# A nanobody against a chagasin domain protein

The nanobody covers a surface formed by the target's proline-rich amino-terminal stretch, the exposed faces of neighbouring strands and nearby loops. The target is a proteinase inhibitor I42 chagasin domain-containing protein from Methylobacteriaceae. Every structure and binding outcome here is computed, and none is measured.

Target sequence: MPRQPPFEALAETTGHVGEPLTVELKGGGGTGFVWQPQTPLPETVKLDKEYVVPDPEHGMGGAGKEKLTFSFAQPGHYELAFGFVSPSGDRIVENAILRFEIE

Starting nanobody: EVQLVESGGGLVQTGGSLRLSCTASGSLSSIKHMGWYRQVPGTQYELVAGIFSGGTITYEDSVKGRFTISRDNAKNTLYLQMNSLKPEDTGMYYCAGYQSATRENSWGQGTQVTVSS

Numbering runs sequentially along each chain, without an antibody scheme. Residues belong to the nanobody unless identified as the target's. Each variant is compared with the parent sequence, the best design up to that point.

## The loops facing the target's Phe7 and Glu79

What happens when CDR3 takes Gly97 to Val and Tyr98 to Val?

Prediction: Binding is far weaker, and no reliable pose emerges. In the parent, Gly97 grazes the target's Phe7, while Tyr98 lies against the target's Phe7, Ala9 and Ile97 and hydrogen bonds to its Arg99. Valine may crowd the first site or underfill the second, but the effects cannot be separated.

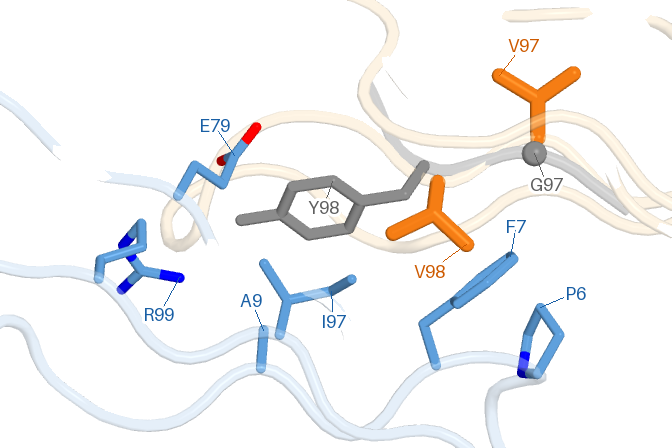
Gly97 to Val and Tyr98 to Val are overlaid on the parent's pose near the target's Phe7, Ile97 and Arg99, with old side chains gray, new ones orange and target residues blue. Throughout, dashed lines are the polar contacts of just the one model drawn; some don't hold up in repeat predictions, and the text doesn't count them.

How does Ser53 to Asn in CDR2 fare?

Prediction: Binding is essentially unchanged, so the parent stays. Serine only brushes the target's Thr39 and Glu79, whereas asparagine hydrogen bonds to that threonine. Losses elsewhere may offset this, including the bond from framework Tyr37 to the backbone of the target's Pro6.

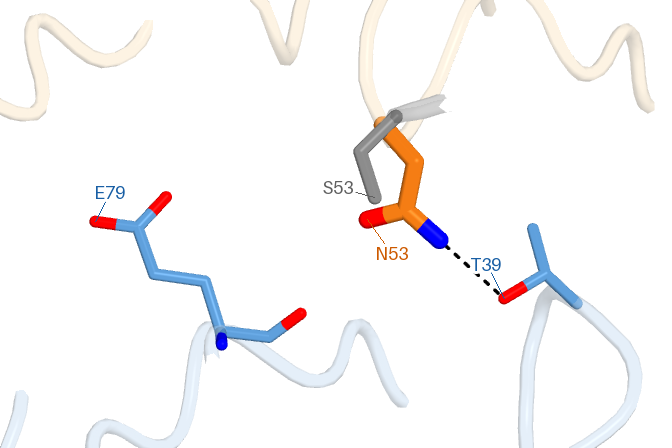
Ser53 to Asn is shown with the target's Thr39 and Glu79.

What do Tyr98 to Trp and Asn105 to Gly do in CDR3?

Prediction: They greatly destabilize the complex, leaving its arrangement uncertain. Asn105 normally rests on the target's Pro5, Pro6 and Phe7 and hydrogen bonds to the backbone of the last. Glycine has no side chain for this, and tryptophan may be too broad for the tyrosine's site. Either could contribute.

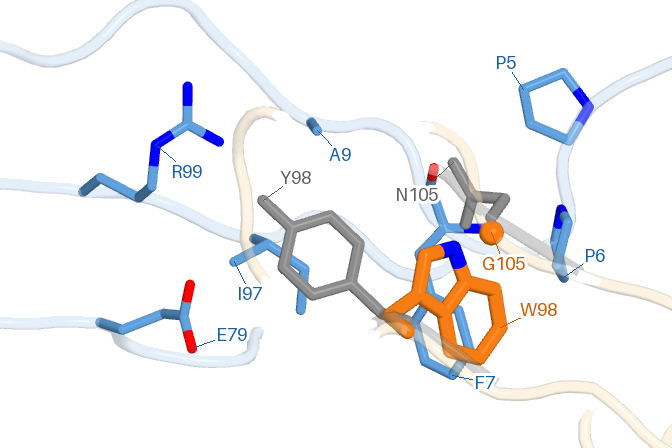
Tyr98 to Trp and Asn105 to Gly are overlaid on the parent's pose beside the target's Pro5, Pro6, Phe7 and Ile97.

What is the effect of Lys32 to Thr in CDR1?

Prediction: The variant binds more tightly and becomes the parent sequence. Both side chains make only marginal contact with the target's Glu79, so the lysine had no steady salt bridge to lose. Phe52 gains contact with the target's Phe7, but the preceding Ser53 variant gained it too without benefit, so the contacts leave this result largely unexplained.

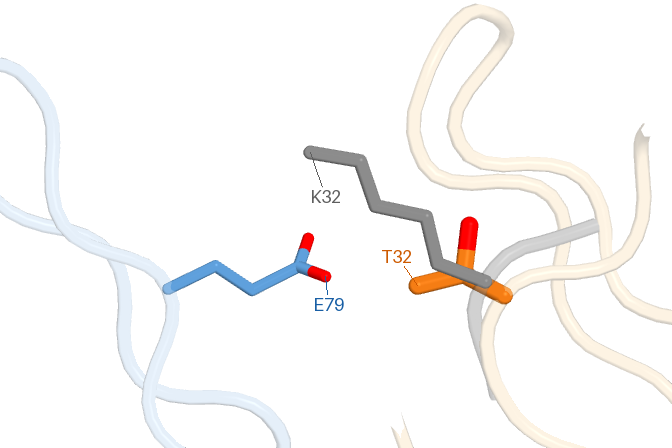
Lys32 to Thr is shown with the target's Glu79.

## CDR3 and the CDR2 flank

How does CDR3 respond to Ser100 to Val and Arg103 to Asn?

Prediction: Binding is much weaker, with no dependable pose. Ser100 hydrogen bonds to the target's Glu79, which a valine side chain cannot do. Arg103 lies against the target's Arg99 despite their like charges. Asparagine removes that repulsion but may forfeit the packing.

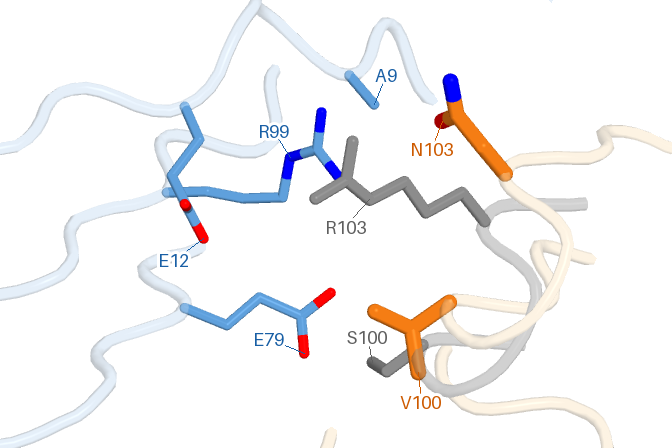
Ser100 to Val and Arg103 to Asn are shown near the target's Glu79 and Arg99.

What follows from Phe52 to Pro in CDR2?

Prediction: The complex is strongly destabilized and cannot be modelled with confidence. The phenylalanine ring spans the target's Phe7, Gln38, Thr39 and Ala81. Proline probably cannot cover that patch, and it may also distort the backbone.

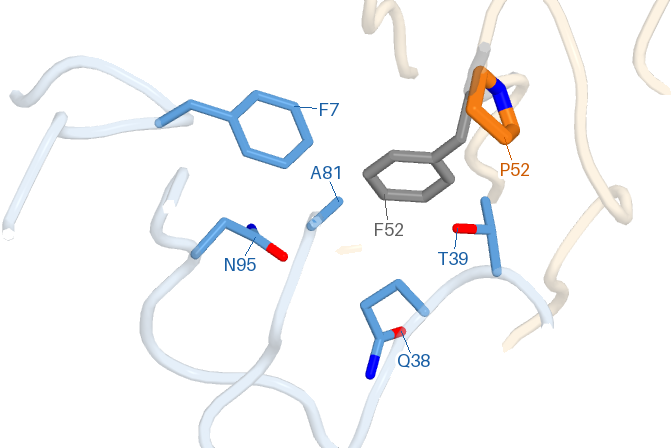
Phe52 to Pro is shown with the target's Phe7, Gln38, Thr39 and Ala81.

What does Asn105 to Gly do by itself?

Prediction: The variant binds more weakly and is dropped. Glycine just skims the target's Pro5 and Phe7, losing the asparagine's packing and its hydrogen bond to the target backbone. A pose survives here, suggesting that Trp98 added to the earlier, larger loss, although the parents differ at position 32.

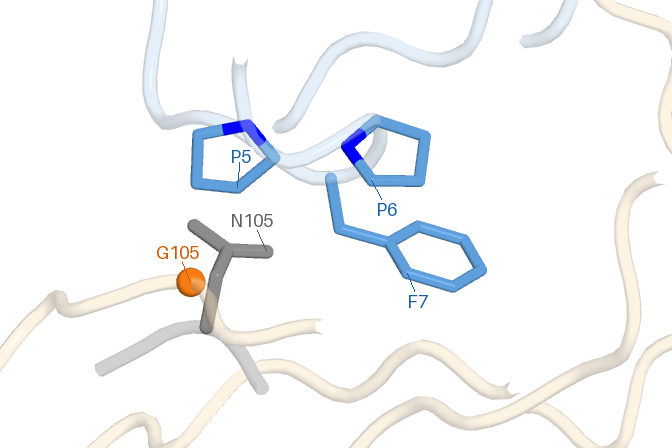
Asn105 to Gly is shown with the target's Pro5, Pro6 and Phe7.

How do Thr56 to Tyr, Gly97 to Ser and Ser100 to Arg work together?

Prediction: Binding is far weaker, and the nanobody's placement is unresolved. In the parent, CDR2's Thr56 rests on the target's Thr39, Gly97 skirts its Pro6 and Phe7, and Ser100 bonds to its Glu79. All three replacements are larger, so crowding is plausible, though its source is unclear.

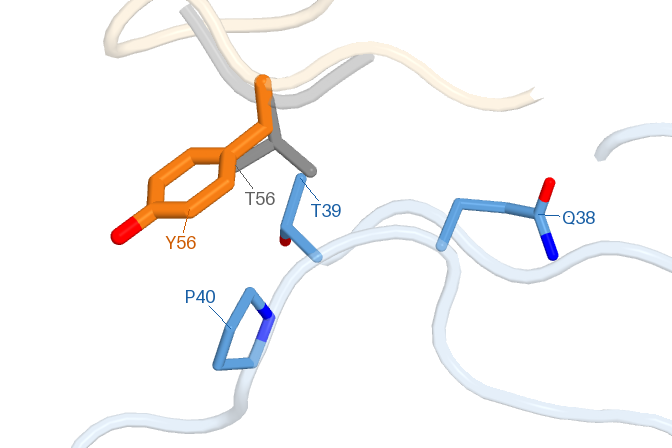
Thr56 to Tyr is overlaid on the parent's pose beside the target's Gln38, Thr39 and Pro40.

What comes of Leu28 to Phe in CDR1 with Thr58 to Asn in CDR2?

Prediction: Binding stays about the same, and neither substitution is kept. Position 28 makes no lasting contact with either side chain. Asn58 preserves the threonine's hydrogen bond to the backbone of the target's Gln38, apparently exchanging one suitable polar group for another.

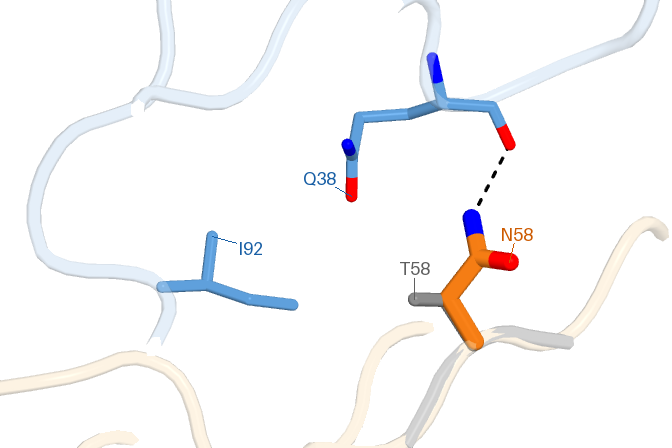
Thr58 to Asn is shown with the target's Gln38 and Ile92.

## CDR3 and the surrounding residues

What happens with Met34 to Leu in CDR1 and Asn105 to Gln in CDR3?

Prediction: The pair severely destabilizes the complex, and no trustworthy pose remains. Met34 only grazes the target's Phe7. Glutamine keeps the amide of Asn105 but extends it by a carbon, perhaps overshooting the target backbone. Branched leucine could also disturb the nanobody's own packing.

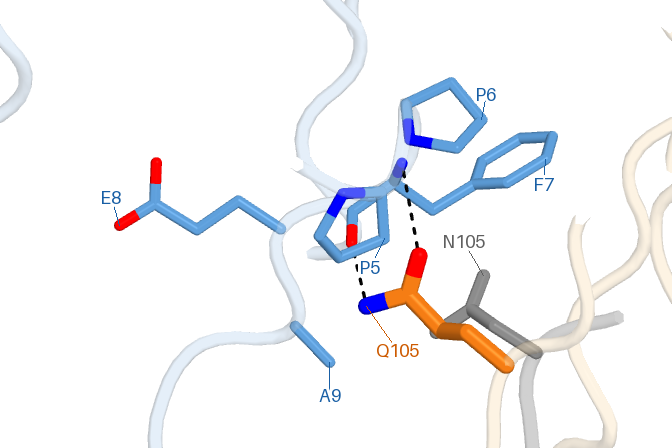
Asn105 to Gln is shown with the target's Pro5, Pro6 and Phe7.

How do Tyr59 to Trp in CDR2 and Ser106 to Asn in CDR3 fare?

Prediction: The variant binds much more weakly, without a well-defined pose. Tyr59 has only slight contact with the target's Ile92, as does Ser106 with its Pro6. These contacts do not explain so large a loss.

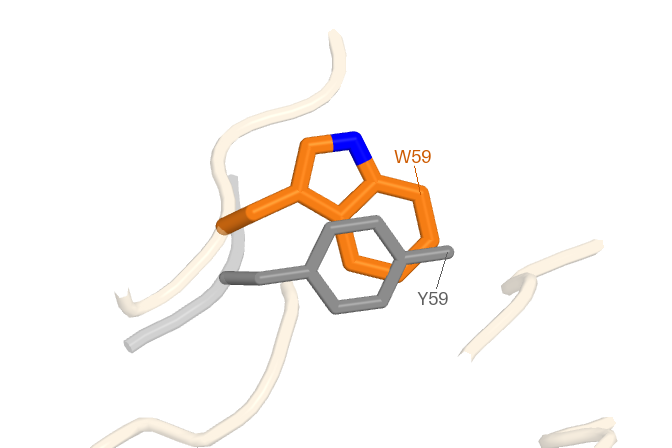
Tyr59 to Trp is shown, with no target residue close enough to be drawn.

What does Ser100 to Lys do alone?

Prediction: Binding is far weaker, and the pose becomes unreliable. Lysine could in principle form a salt bridge with the target's Glu79, but this site seems to need the short reach of serine's hydroxyl. That reading also fits the valine and arginine variants, both bulkier and lacking the hydroxyl.

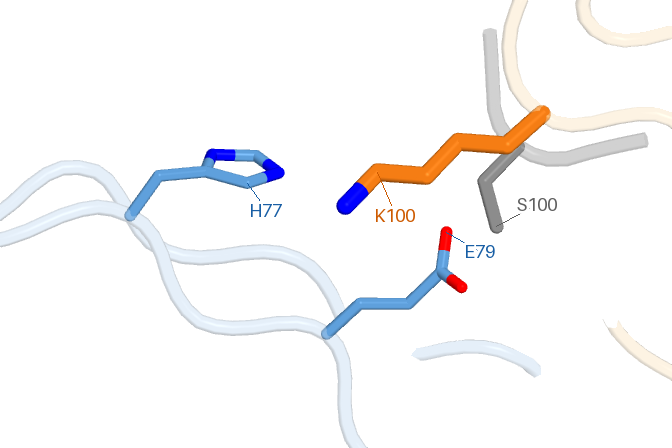
Ser100 to Lys is overlaid on the parent's pose near the target's His77 and Glu79.

What is the effect of Arg103 to Ser with Asn105 to Asp?

Prediction: The complex is greatly destabilized, with no convincing arrangement. Serine is probably too short to lie along the target's Arg99. Aspartate matches the shape of Asn105 but is charged and cannot donate a side-chain hydrogen bond to the backbone of the target's Phe7. Their shares of the loss are unknown.

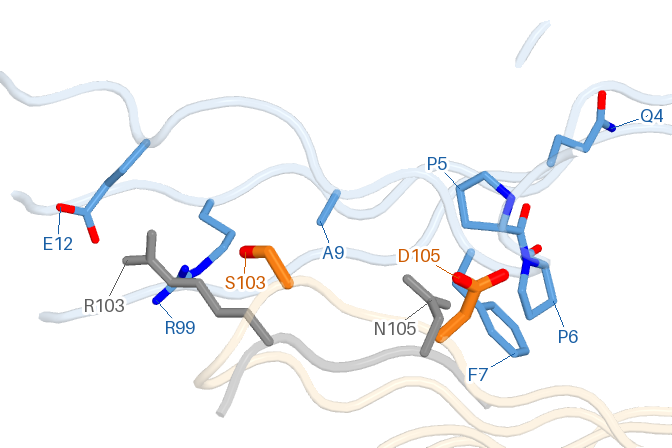
Arg103 to Ser and Asn105 to Asp are overlaid on the parent's pose near the target's Pro6, Phe7 and Arg99.

What about Phe52 to Ser with Arg103 to Thr?

Prediction: Binding is again much weaker, and the pose is in doubt. Small side chains replace the ring over the target's Phe7 and Ala81 and the long chain beside its Arg99. Losing the ring may suffice, given the proline result, so the cost of changing Arg103 remains uncertain.

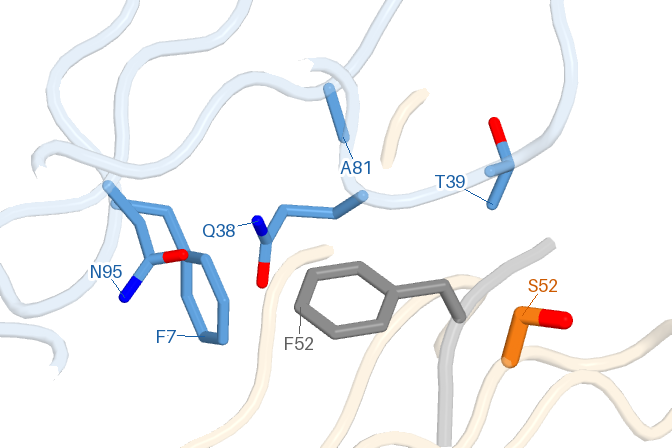
Phe52 to Ser is overlaid on the parent's pose with the target's Phe7, Gln38, Thr39 and Ala81.

## The CDR2 edge and neighbouring loops

How do Thr56 to Gln and Thr58 to Asn in CDR2 combine with Glu104 to Lys in CDR3?

Prediction: Binding is stronger, and all three enter the parent sequence. Gln56 still rests on the target's Thr39. Asn58 keeps its bond to the backbone of the target's Gln38 and adds packing and a hydrogen bond to that side chain. An unfavorable approach between Asp61 and the target's Asp90 also disappears, while position 104 has no steady contact before or after. Amides plausibly suit this polar edge, but Asn58 brought no gain in its earlier pairing, and no single substitution can take the credit.

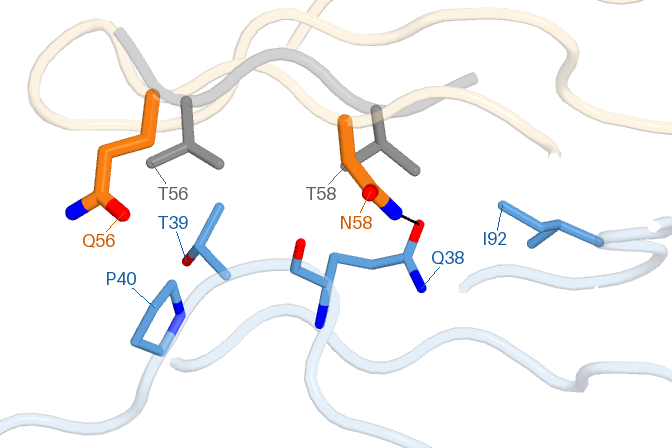
Thr56 to Gln and Thr58 to Asn are shown with the target's Gln38, Thr39 and Pro40.

What do Ser53 to Asn and Gly54 to Arg do in CDR2?

Prediction: They stabilize the complex and are carried forward. Neither position contacts the target consistently in the parent. Afterwards, Asn53 lightly touches the target's Thr39 and Glu79, and Arg54 still has no steady partner. Loop shape or longer-range electrostatics may matter, but the contacts offer little explanation.

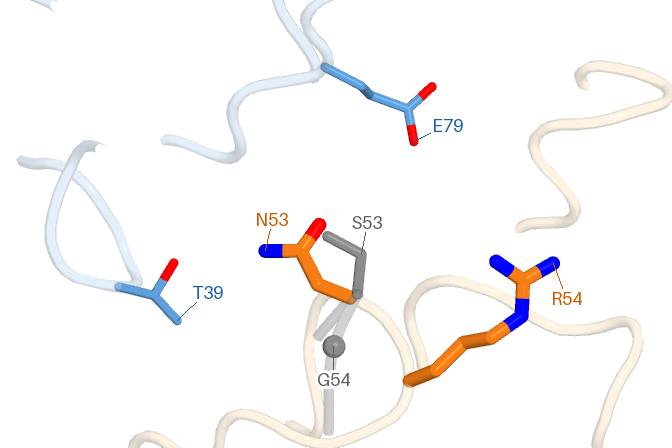
Ser53 to Asn and Gly54 to Arg are shown near the target's Thr39 and Glu79.

What results from Thr32 to Ile in CDR1 and Gly97 to Tyr in CDR3?

Prediction: The variant binds far more weakly and has no credible pose, so the parent stays. Thr32 sits at the fringe of the target's Glu79, and Gly97 at the fringe of its Pro6 and Phe7. Isoleucine removes a hydroxyl, while tyrosine may find no room. Every replacement of Gly97 accompanies a large predicted loss, though none is tested alone.

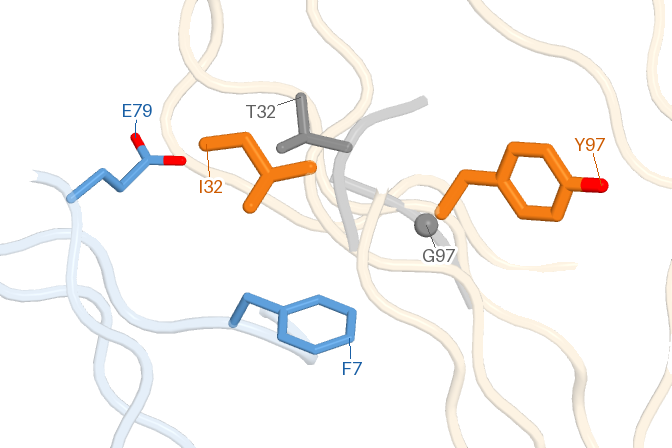
Thr32 to Ile and Gly97 to Tyr are overlaid on the parent's pose near the target's Phe7 and Glu79.

## What the target's surface favors

The best design carries Lys32 to Thr, Ser53 to Asn, Gly54 to Arg, Thr56 to Gln, Thr58 to Asn and Glu104 to Lys. It is predicted to bind far more tightly than the starting nanobody, with a confidently modelled interface.

Final nanobody: EVQLVESGGGLVQTGGSLRLSCTASGSLSSITHMGWYRQVPGTQYELVAGIFNRGQINYEDSVKGRFTISRDNAKNTLYLQMNSLKPEDTGMYYCAGYQSATRKNSWGQGTQVTVSS

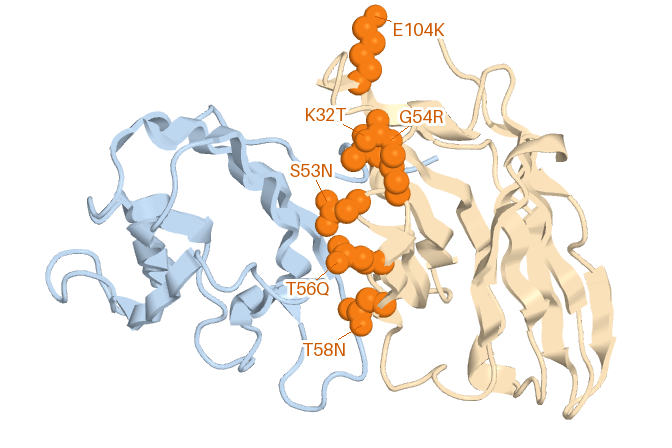
The final complex has the target in pale blue, the nanobody in pale orange and the side chains that differ from the start as orange spheres.

Much of the modelled interface rests on positions that are never varied. Tyr37, Tyr45, Tyr94 and Trp107 cover the target's amino-terminal stretch. His33 bonds to the target's Glu79, Glu46 forms a salt bridge with its Arg91, and Leu47 and Glu60 bond to the backbone of its Ile92.

Among the varied positions, the predictions favor an aromatic ring at 52 over the target's Phe7 and Ala81, a small hydroxyl at 100 for its Glu79, and asparagine at 105 against its Phe7 backbone. On less direct evidence, they favor keeping Gly97, Tyr98 and Arg103. The room for predicted gains lies at the rim, with threonine at 32 and the polar CDR2 combinations, including amides facing the target's Gln38 and Thr39 in a variant that also brings Lys104. The predictions argue against adding bulk at 97 or 100, shrinking 52 or 105, and choosing a side chain by charge alone.